A lone tryptophan sits in the first strand of this target, an endonuclease/exonuclease/phosphatase domain-containing protein from the spider Araneus ventricosus. A 71-residue minibinder was modelled against the surface that includes it. Every structure and outcome here reflects a computed prediction of the interface, and none was measured in a laboratory.

Target sequence: MVYLIQWNARGLRNKVLAKKSILKADIIAIQETFLTSSVNFALPSKILYRTDRHSSLSGGLLIGINEKFPSHIVQLQLPPSEVEVQAVRIVIESKSILIINICSPHGNFEPSFLANLYQSISPPFIIVGDFNVHY

Starting binder: LKANLIILNDGKHVTVYEYKVKEKKADKLVQLALSELIEAKVGKKAKGITVEGIKYDAETDILTFELRFTN

In silico complex, binder last:
């Protein structure tokens, strides 16, 4: 049994160490980290993959993988978009799986984005995210 | 209003989970747009990756999926 977490943290600083479910999970996909490259962040027994905003206190993505699973970052070739995306390949039970973490920061979600994403990846994959959809 | 989405694809089937947190329902228009896009590109239930459980923590907004990887 593999535990995967989706969490829009709305600022990751000072929140994670108090959350036992985050520490126990095998795969975590976090949106809105609000981390910049100057801020160190680590979790026990996890390999972390960050995609930070350069000059903003908004946005940011993080995938964390239990270190018992081999993993590496994957660079996707996608058209420019406001939708944040990051991908990590993980090996579970001798299977290679692509984990894709997504956040649409203002609910500005273009249907063509998913089509472009789907064309750039191959099964098996898991897409997880927060689309910030508002009415 | 926020929509959380997970898409599982094992090469034969696709399963889409849409989960609304803290709201009674999402906007129908947005749900239809997402469903139509996904349905047009993919179609059927995933094999090889199954969701055995889903837990939502309303105090933290943490969504936990229990996944089973099969043959």
């Amino acid at each position: 049994m593999v535990y995967l977490i989706q969490w829009n943290a709305r600022g990751l600083r000072n929140k994670v160490l108090a959350k036992k479910s985050i520490l126990k999970a095998d795969i975590i996909a976090i949106q809105e980290t609000f981390l910049t490259s100057s801020v160190n962040f680590a979790l026990p027994s996890k390999i972390l993959y960050r995609t930070d905003r350069h000059s903003s206190l908004s946005g940011g993505l993080l995938i964390g993988i239990n270190e018992k699973f081999p993993s590496h970052i994957v660079q996707l070739q996608l058209p420019p978009s406001e939708v944040e995306v990051q991908a990590v390949r993980i090996v579970i039970e001798s299977k290679s799986i692509l984990i894709i973490n997504i956040c649409s920061p203002h609910g500005n979600f273009e249907p063509s984005f998913l089509a472009n994403l789907y064309q750039s990846i191959s099964p098996p994959f898991i897409i997880v995210g927060d689309f910030n959809v508002h009415y | 209003l926020k929509a959380n989405l997970i898409i599982l694809n094992d090469g034969k089937h696709v399963t889409v989970y849409e989960y609304k947190v803290k709201e009674k329902k999402a906007d129908k228009l947005v749900q239809l747009a997402l469903s139509e896009l996904i349905e047009a590109k993919v179609g059927k239930k995933a094999k090889g990756i199954t969701v055995e459980g889903i837990k939502y923590d309303a105090e933290t907004d943490i969504l936990t999926f229990e996944l089973r990887f099969t043959n």

In the starting model, the binder's first strand paired with the target's backbone from Phe125 to Phe131, and its seventh strand paired with target Val2, Leu4 and Gln6. Binder Ile62 lay against the tryptophan, target Trp7. Each round altered the working design, the best binder found up to then.

Grafting L8A and F65N onto the starting design left its predicted grip on the target about the same. In the first strand, Leu8 had rested on target Ile126, which the smaller alanine only grazed. In the seventh, Asn65 kept the backbone pairing with target Leu4 and replaced the ring's packing with a hydrogen bond to that backbone. Neither large side chain seemed essential in this pose, and the starting design stayed.

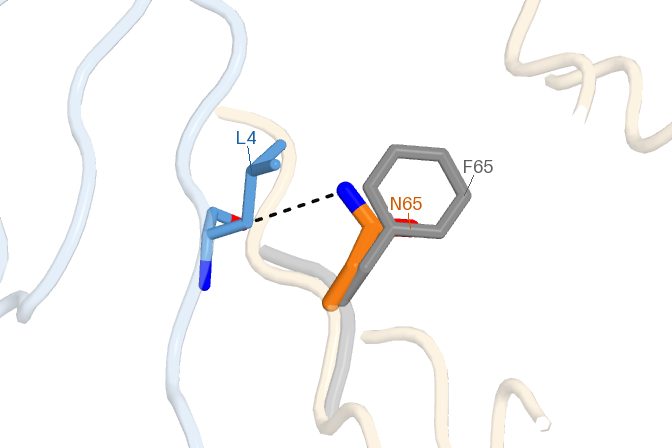
F65N beside target Leu4, with the old side chain gray, the new one orange and target residues blue. In every panel, a dashed line is a polar contact in that particular model; a bond that most other predictions lack is treated as absent in the text.

There was reason to expect that A3I with I7R made binding weaker. Binder Ala3 had paired with the backbone of target Phe131, while Ile7 both paired with and packed against target Ile127. The variant could not be placed reliably. A charged arginine may have suited that greasy contact poorly, though the added bulk at position 3 could also have mattered.

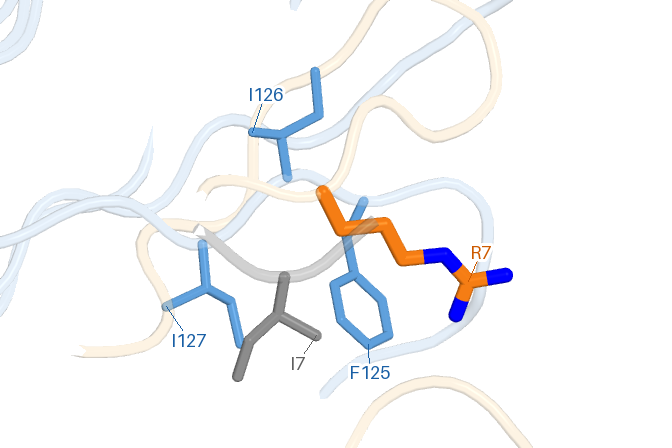
I7R with target Phe125, Ile126 and Ile127, the variant laid onto the earlier design's pose.

The N4R and F69E changes hurt predicted binding. Binder Asn4 had hydrogen-bonded to target Gln6, and Phe69 had sat among target Val2, Ile92 and Ile97. No dependable pose emerged. Putting a carboxylate in that hydrophobic cluster would plausibly be costly, but its effect was not separated from the arginine's.

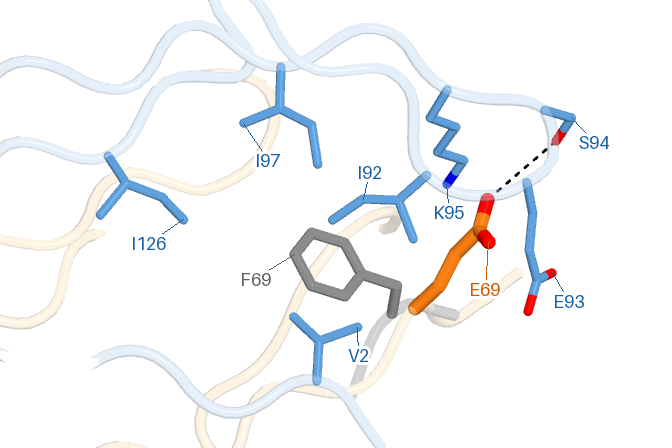
F69E with target Val2, Ile92, Glu93, Ser94, Lys95, Ile97 and Ile126.

After L8P and D27E, modelled binding appeared essentially unchanged. Pro8 gave up the leucine's contact with target Ile126, and neighbouring binder Ile7 lost its backbone pairing with target Ile127, consistent with proline disturbing a strand. Glu27, in the third strand, did not keep the aspartate's contact with target Tyr135. The contacts did not explain why these losses cost so little.

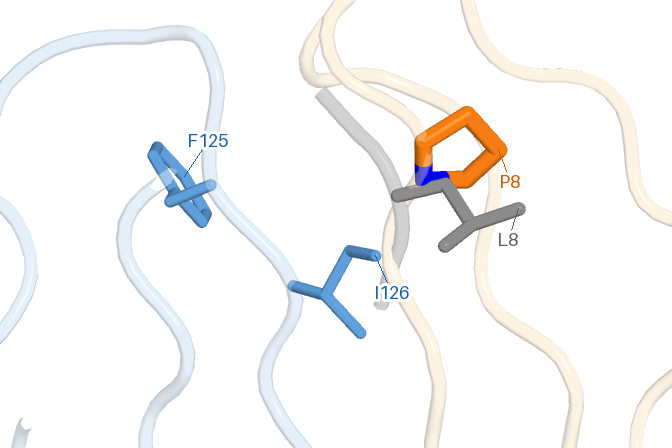
L8P with target Phe125 and Ile126.

The variant carrying F65L and L67H was predicted to bind far more weakly than the working design. Both original residues had packed on target Leu4, with Leu67 also covering target Val2, and the model now found no convincing arrangement. Since position 65 had already accepted asparagine, suspicion fell more on the polar histidine at 67.

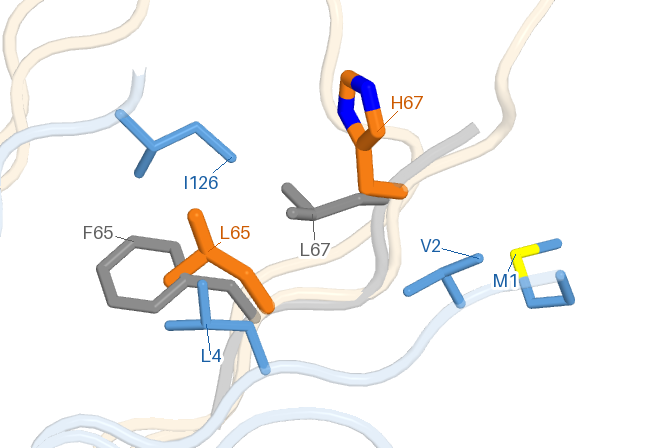
L67H and F65L with target Met1, Val2, Leu4 and Ile126.

Relative to the working design, D27N with R68L probably bound about the same in the model. Position 27 moved its contact from target Tyr135 to Val133, while position 68 only brushed target Met1 as either arginine or leucine. Both looked peripheral, which may be why removing their charges mattered little.

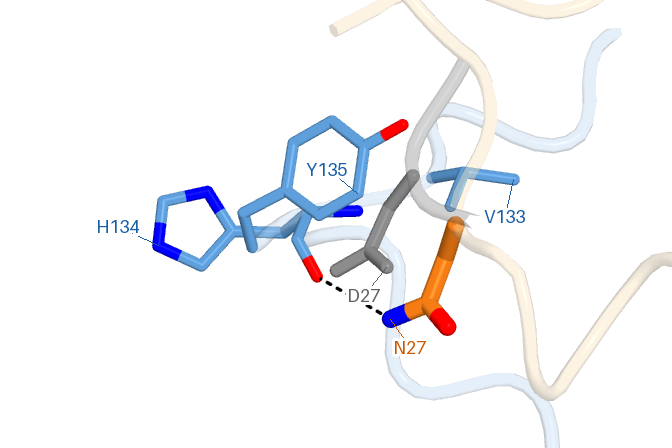
D27N with target Val133, His134 and Tyr135, the old binder laid onto the new pose.

Introducing K41S and F65L left the computed grip much as it was. Position 41, in the fourth strand, hardly reached target Tyr118 before or after. Leu65 preserved both the pairing and the packing with target Leu4. That tolerance strengthened the inference that histidine at 67 had caused the earlier drop.

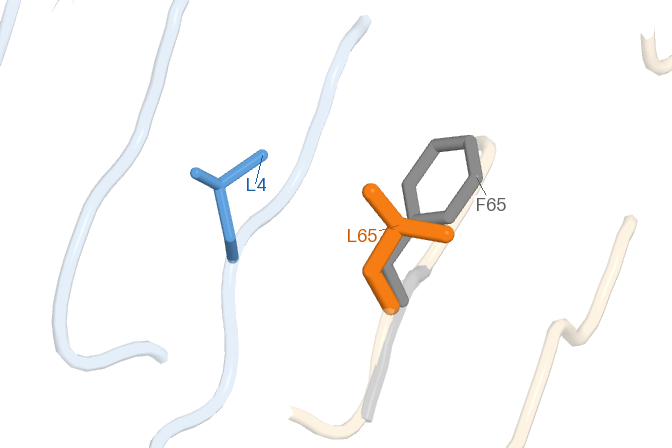
F65L beside target Leu4.

D27A together with L67Y was expected to weaken binding. The model gave no trustworthy pose in which to follow the old contacts, binder Asp27 with target Tyr135 and binder Leu67 with target Val2 and Leu4. Position 27 had tolerated other substitutions, so the likelier problem was a bulky, hydroxyl-bearing ring where leucine had fitted.

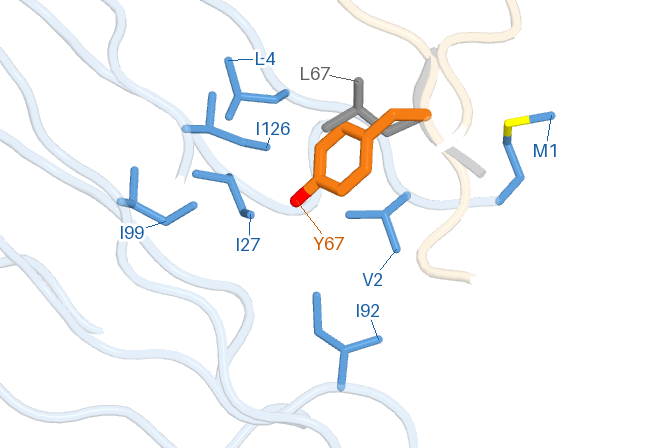
L67Y with target Met1, Val2, Leu4, Ile27, Ile92, Ile99 and Ile126.

The L63N and T70S changes helped predicted binding. In the seventh strand, Asn63 kept the backbone pairing with target Gln6 and added a further hydrogen bond to it, a natural match between amides. Ser70, in the terminal loop, made a backbone hydrogen bond to target Lys95, which the threonine had scarcely reached. Binder Phe69 also gained contact with target Ile126. Either change could have contributed, and both entered the working design.

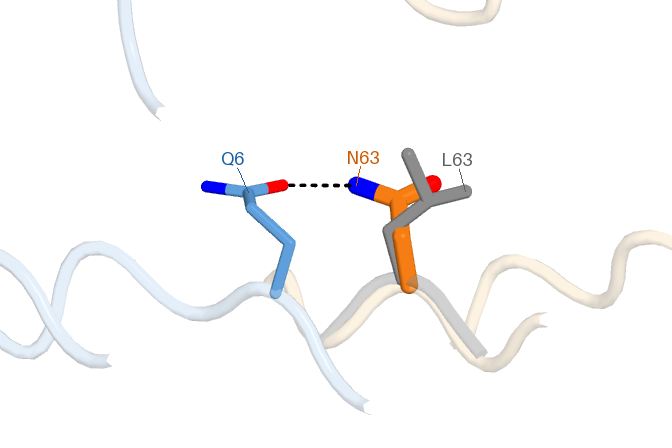
L63N beside target Gln6.

Following N63L and F65L, modelled binding appeared reduced. Both positions kept their backbone pairing, but Leu63 lacked the extra hydrogen bond to target Gln6, and binder Ile6 and Phe69 came away from target Ile126. F65L had been tolerated before, so losing the asparagine probably mattered in this setting.

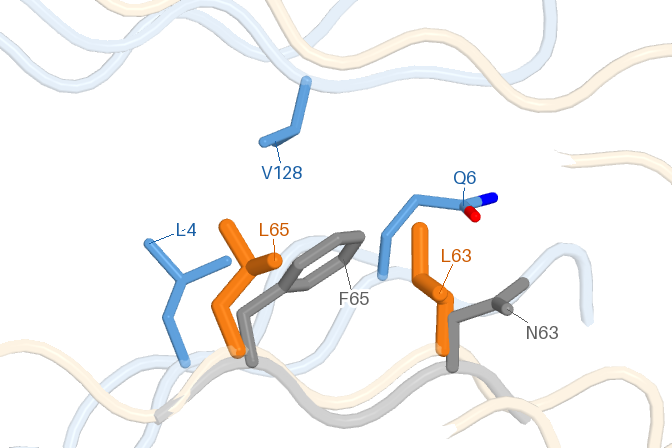
F65L and N63L with target Leu4, Gln6 and Val128.

With F65W and S70K, computed binding was far weaker than that of the working design. Binder Phe65 had lain on target Leu4 and Ser70 had bonded to target Lys95, but the variant had no credible placement. Tryptophan may have been too large, or the new lysine may have been repelled by the target's.

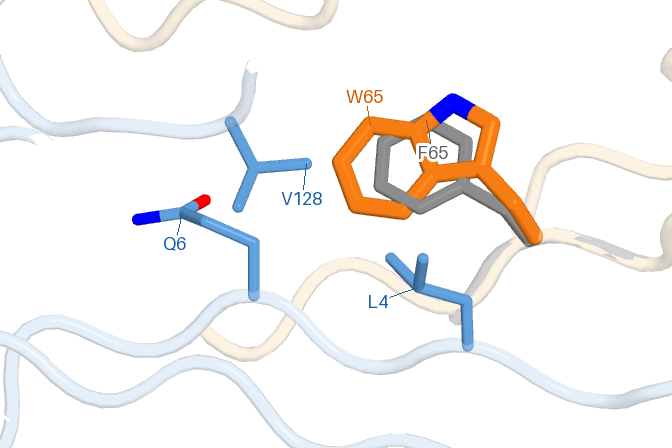
F65W with target Leu4, Gln6 and Val128.

Compared with the working design, K2S and N63L probably bound worse, by prediction. Ser2, in the opening loop, removed a positive charge from beside target Arg10 but found no lasting contact. Leu63 again gave up the extra bond to target Gln6, the pose shifted, and binder Phe69 left target Ile126. Any relief of repulsion apparently failed to compensate.

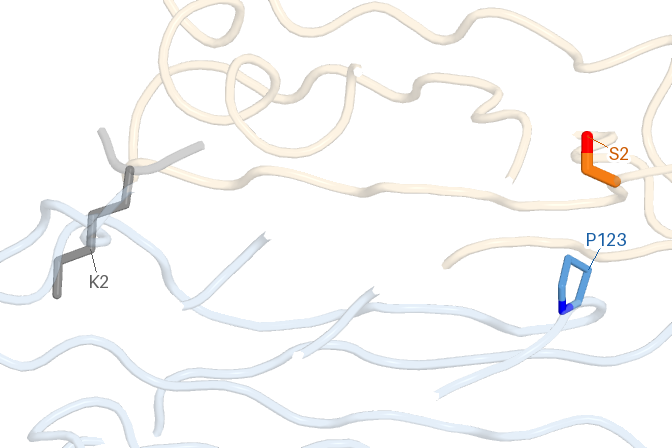
K2S with target Pro123, the old binder laid onto the new pose.

Grafting A26Q and A33P onto the working design greatly improved its predicted grip. Both lay in the third strand. Ala26 had held no steady contact, whereas the longer, polar Gln26 hydrogen-bonded to target Tyr118. Ala33 had skimmed target Leu114, and Pro33 made no persistent contact.

The pose also shifted, and the new pairings implied that the binder's first strand now ran the opposite way along the target. Binder Leu1 settled on target Lys95, Ile97 and Pro124, Leu5 paired with target Phe125 and Ile127, and Leu8 reached target Phe109. The gain may have come from this rearrangement as much as from the new bond. Neither change was tested alone, and both were carried forward.

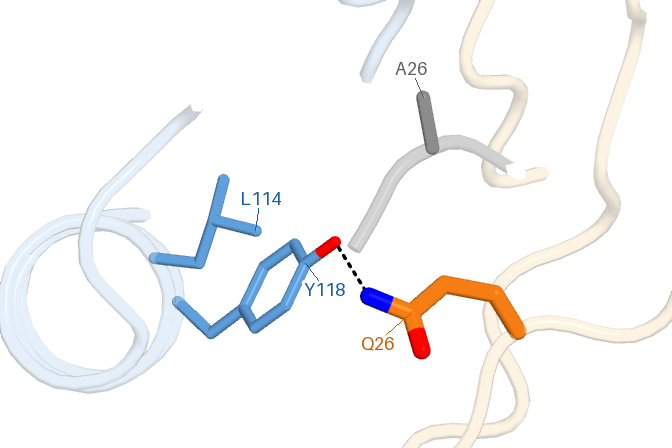
A26Q with target Leu114 and Tyr118, the old binder laid onto the new pose.

I6M with F65H was expected to make binding neither stronger nor weaker. Met6 stayed on target Ile127 but lost the isoleucine's contact with target Tyr118. His65 retained pairing and packing with target Leu4, again suggesting that this position did not require a hydrophobic side chain. The working design stood.

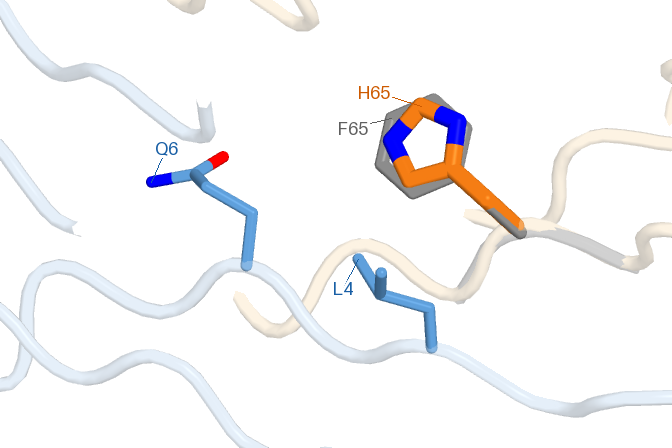
F65H with target Leu4 and Gln6.

The L8P and E52G changes badly hurt predicted binding, and no reliable pose remained. Binder Leu8 had been packing on target Phe109 and Gly129, and Glu52, in the sixth strand, on target Met1. Proline had been tolerated in the earlier pose, so its lack of a backbone NH may have mattered more in the rearranged strand. Glycine could also have loosened the sixth strand.

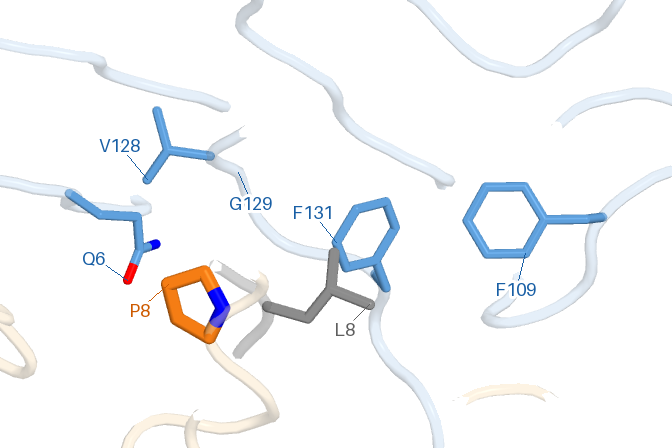
L8P with target Gln6, Phe109, Val128, Gly129 and Phe131.

After L5R and E66K, modelled binding appeared sharply reduced. Lys66 kept the glutamate's contacts with target Met1 and Tyr3. Arg5, however, lay on target Phe131, abandoning the leucine's pairing with target Phe125 and Ile127 and its packing on Ile126. Binder Gln26 also lost target Tyr118. This suggested that the first strand needed a nonpolar anchor at position 5.

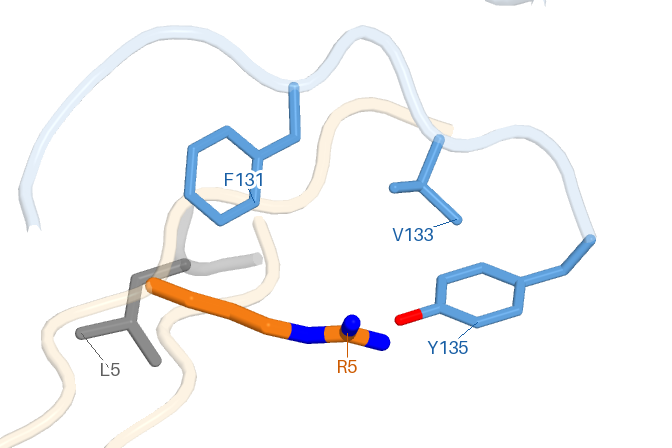
L5R with target Phe131, Val133 and Tyr135, the old binder laid onto the new pose.

The N4L and E66W variant was computed to bind much more weakly than the working design. Leu4 of the binder still touched target Pro123 and Phe125, but could not supply the asparagine's hydrogen bond to the Phe125 backbone. Trp66 kept the contacts with target Met1 and Tyr3. The missing bond was the visible difference, though it may not explain so large a drop.

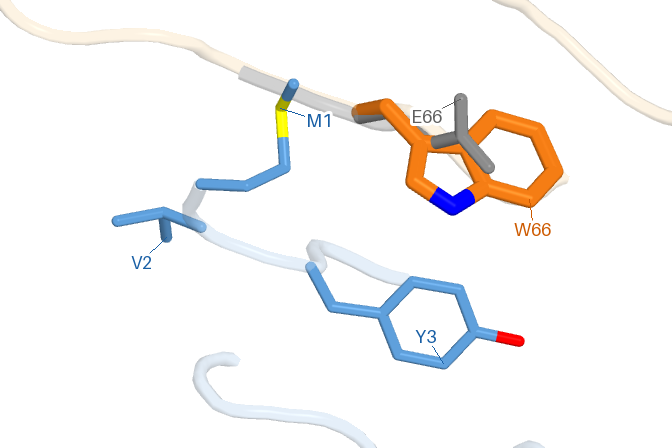
E66W with target Met1, Val2 and Tyr3.

Relative to the working design, L1D with L5N probably bound far worse in the model. Asp1 left the patch formed by target Lys95, Ile97 and Pro124 and drifted near target His134. Asn5 paired with target Gly129 instead of Phe125 and Ile127, resembling the starting arrangement. Together, the two leucines seemed to have held the newer pose through hydrophobic packing.

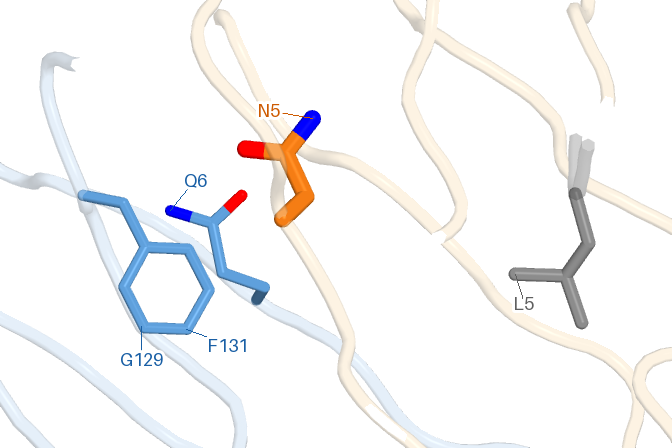
L5N with target Gln6, Gly129 and Phe131, the old binder laid onto the new pose.

Adding D61N and N63L improved the predicted grip. Binder Asp61 had only skirted target Gln6, Trp7 and Arg10, while Asn61, whose amide can donate a hydrogen bond, bonded to the backbone of target Asn8. Leu63 kept its backbone pairing and packed on target Gln6 in place of the extra hydrogen bond. N63L had featured in two setbacks, so D61N was the likelier contributor, although the new pose may also have suited leucine better. Both were kept.

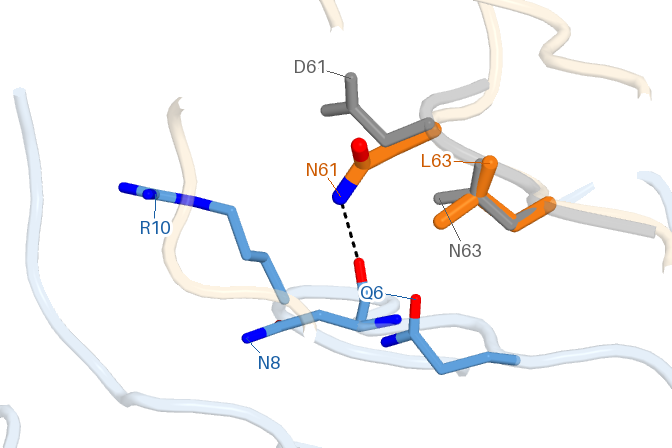
N63L and D61N with target Gln6, Asn8 and Arg10.

This was the best design overall, predicted to bind far better than the start and with a confidently modelled interface. It carried A26Q, A33P, D61N and T70S, with position 63 back at leucine.

Final binder: LKANLIILNDGKHVTVYEYKVKEKKQDKLVQLPLSELIEAKVGKKAKGITVEGIKYDAETNILTFELRFSN

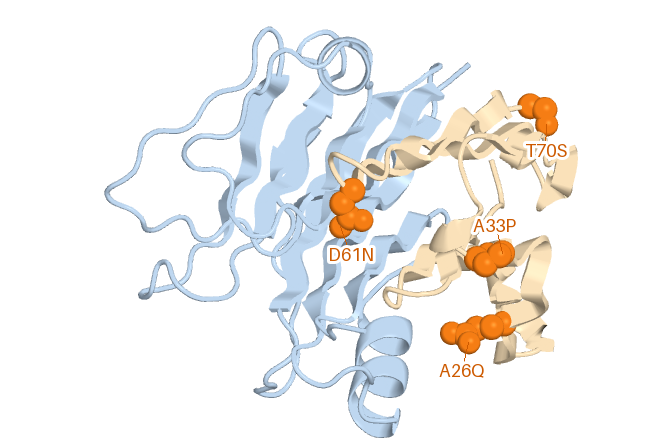
The final complex, with the target pale blue, the binder pale orange and side chains that differ from the start as orange spheres.

For this target, the predictions favored backbone pairing along two strands, Val2 to Gln6 and Phe125 to Phe131, supported by nonpolar side chains. On the binder, that meant leucines at 1 and 5 against the target's Pro124 and Ile126 region, Leu8 on target Phe109, Leu67 on target Leu4, and Phe69 among target Val2, Ile92 and Ile97. Binder Ile62 remained on target Trp7 but was never varied. Amides were favored where they could reach a partner: binder Asn4 to the target's Phe125 backbone, Gln26 to target Tyr118 and Asn61 to the target's Asn8 backbone. Binder position 65 accepted leucine, asparagine or histidine, and the preference at 63 depended on context.

Because changes came in pairs, the cautions remained inferences. The predictions disfavored charged or polar residues at binder positions 1, 5, 7, 67 and 69, tryptophan at 65, leucine at 4, and proline in the first strand once it had taken its final alignment.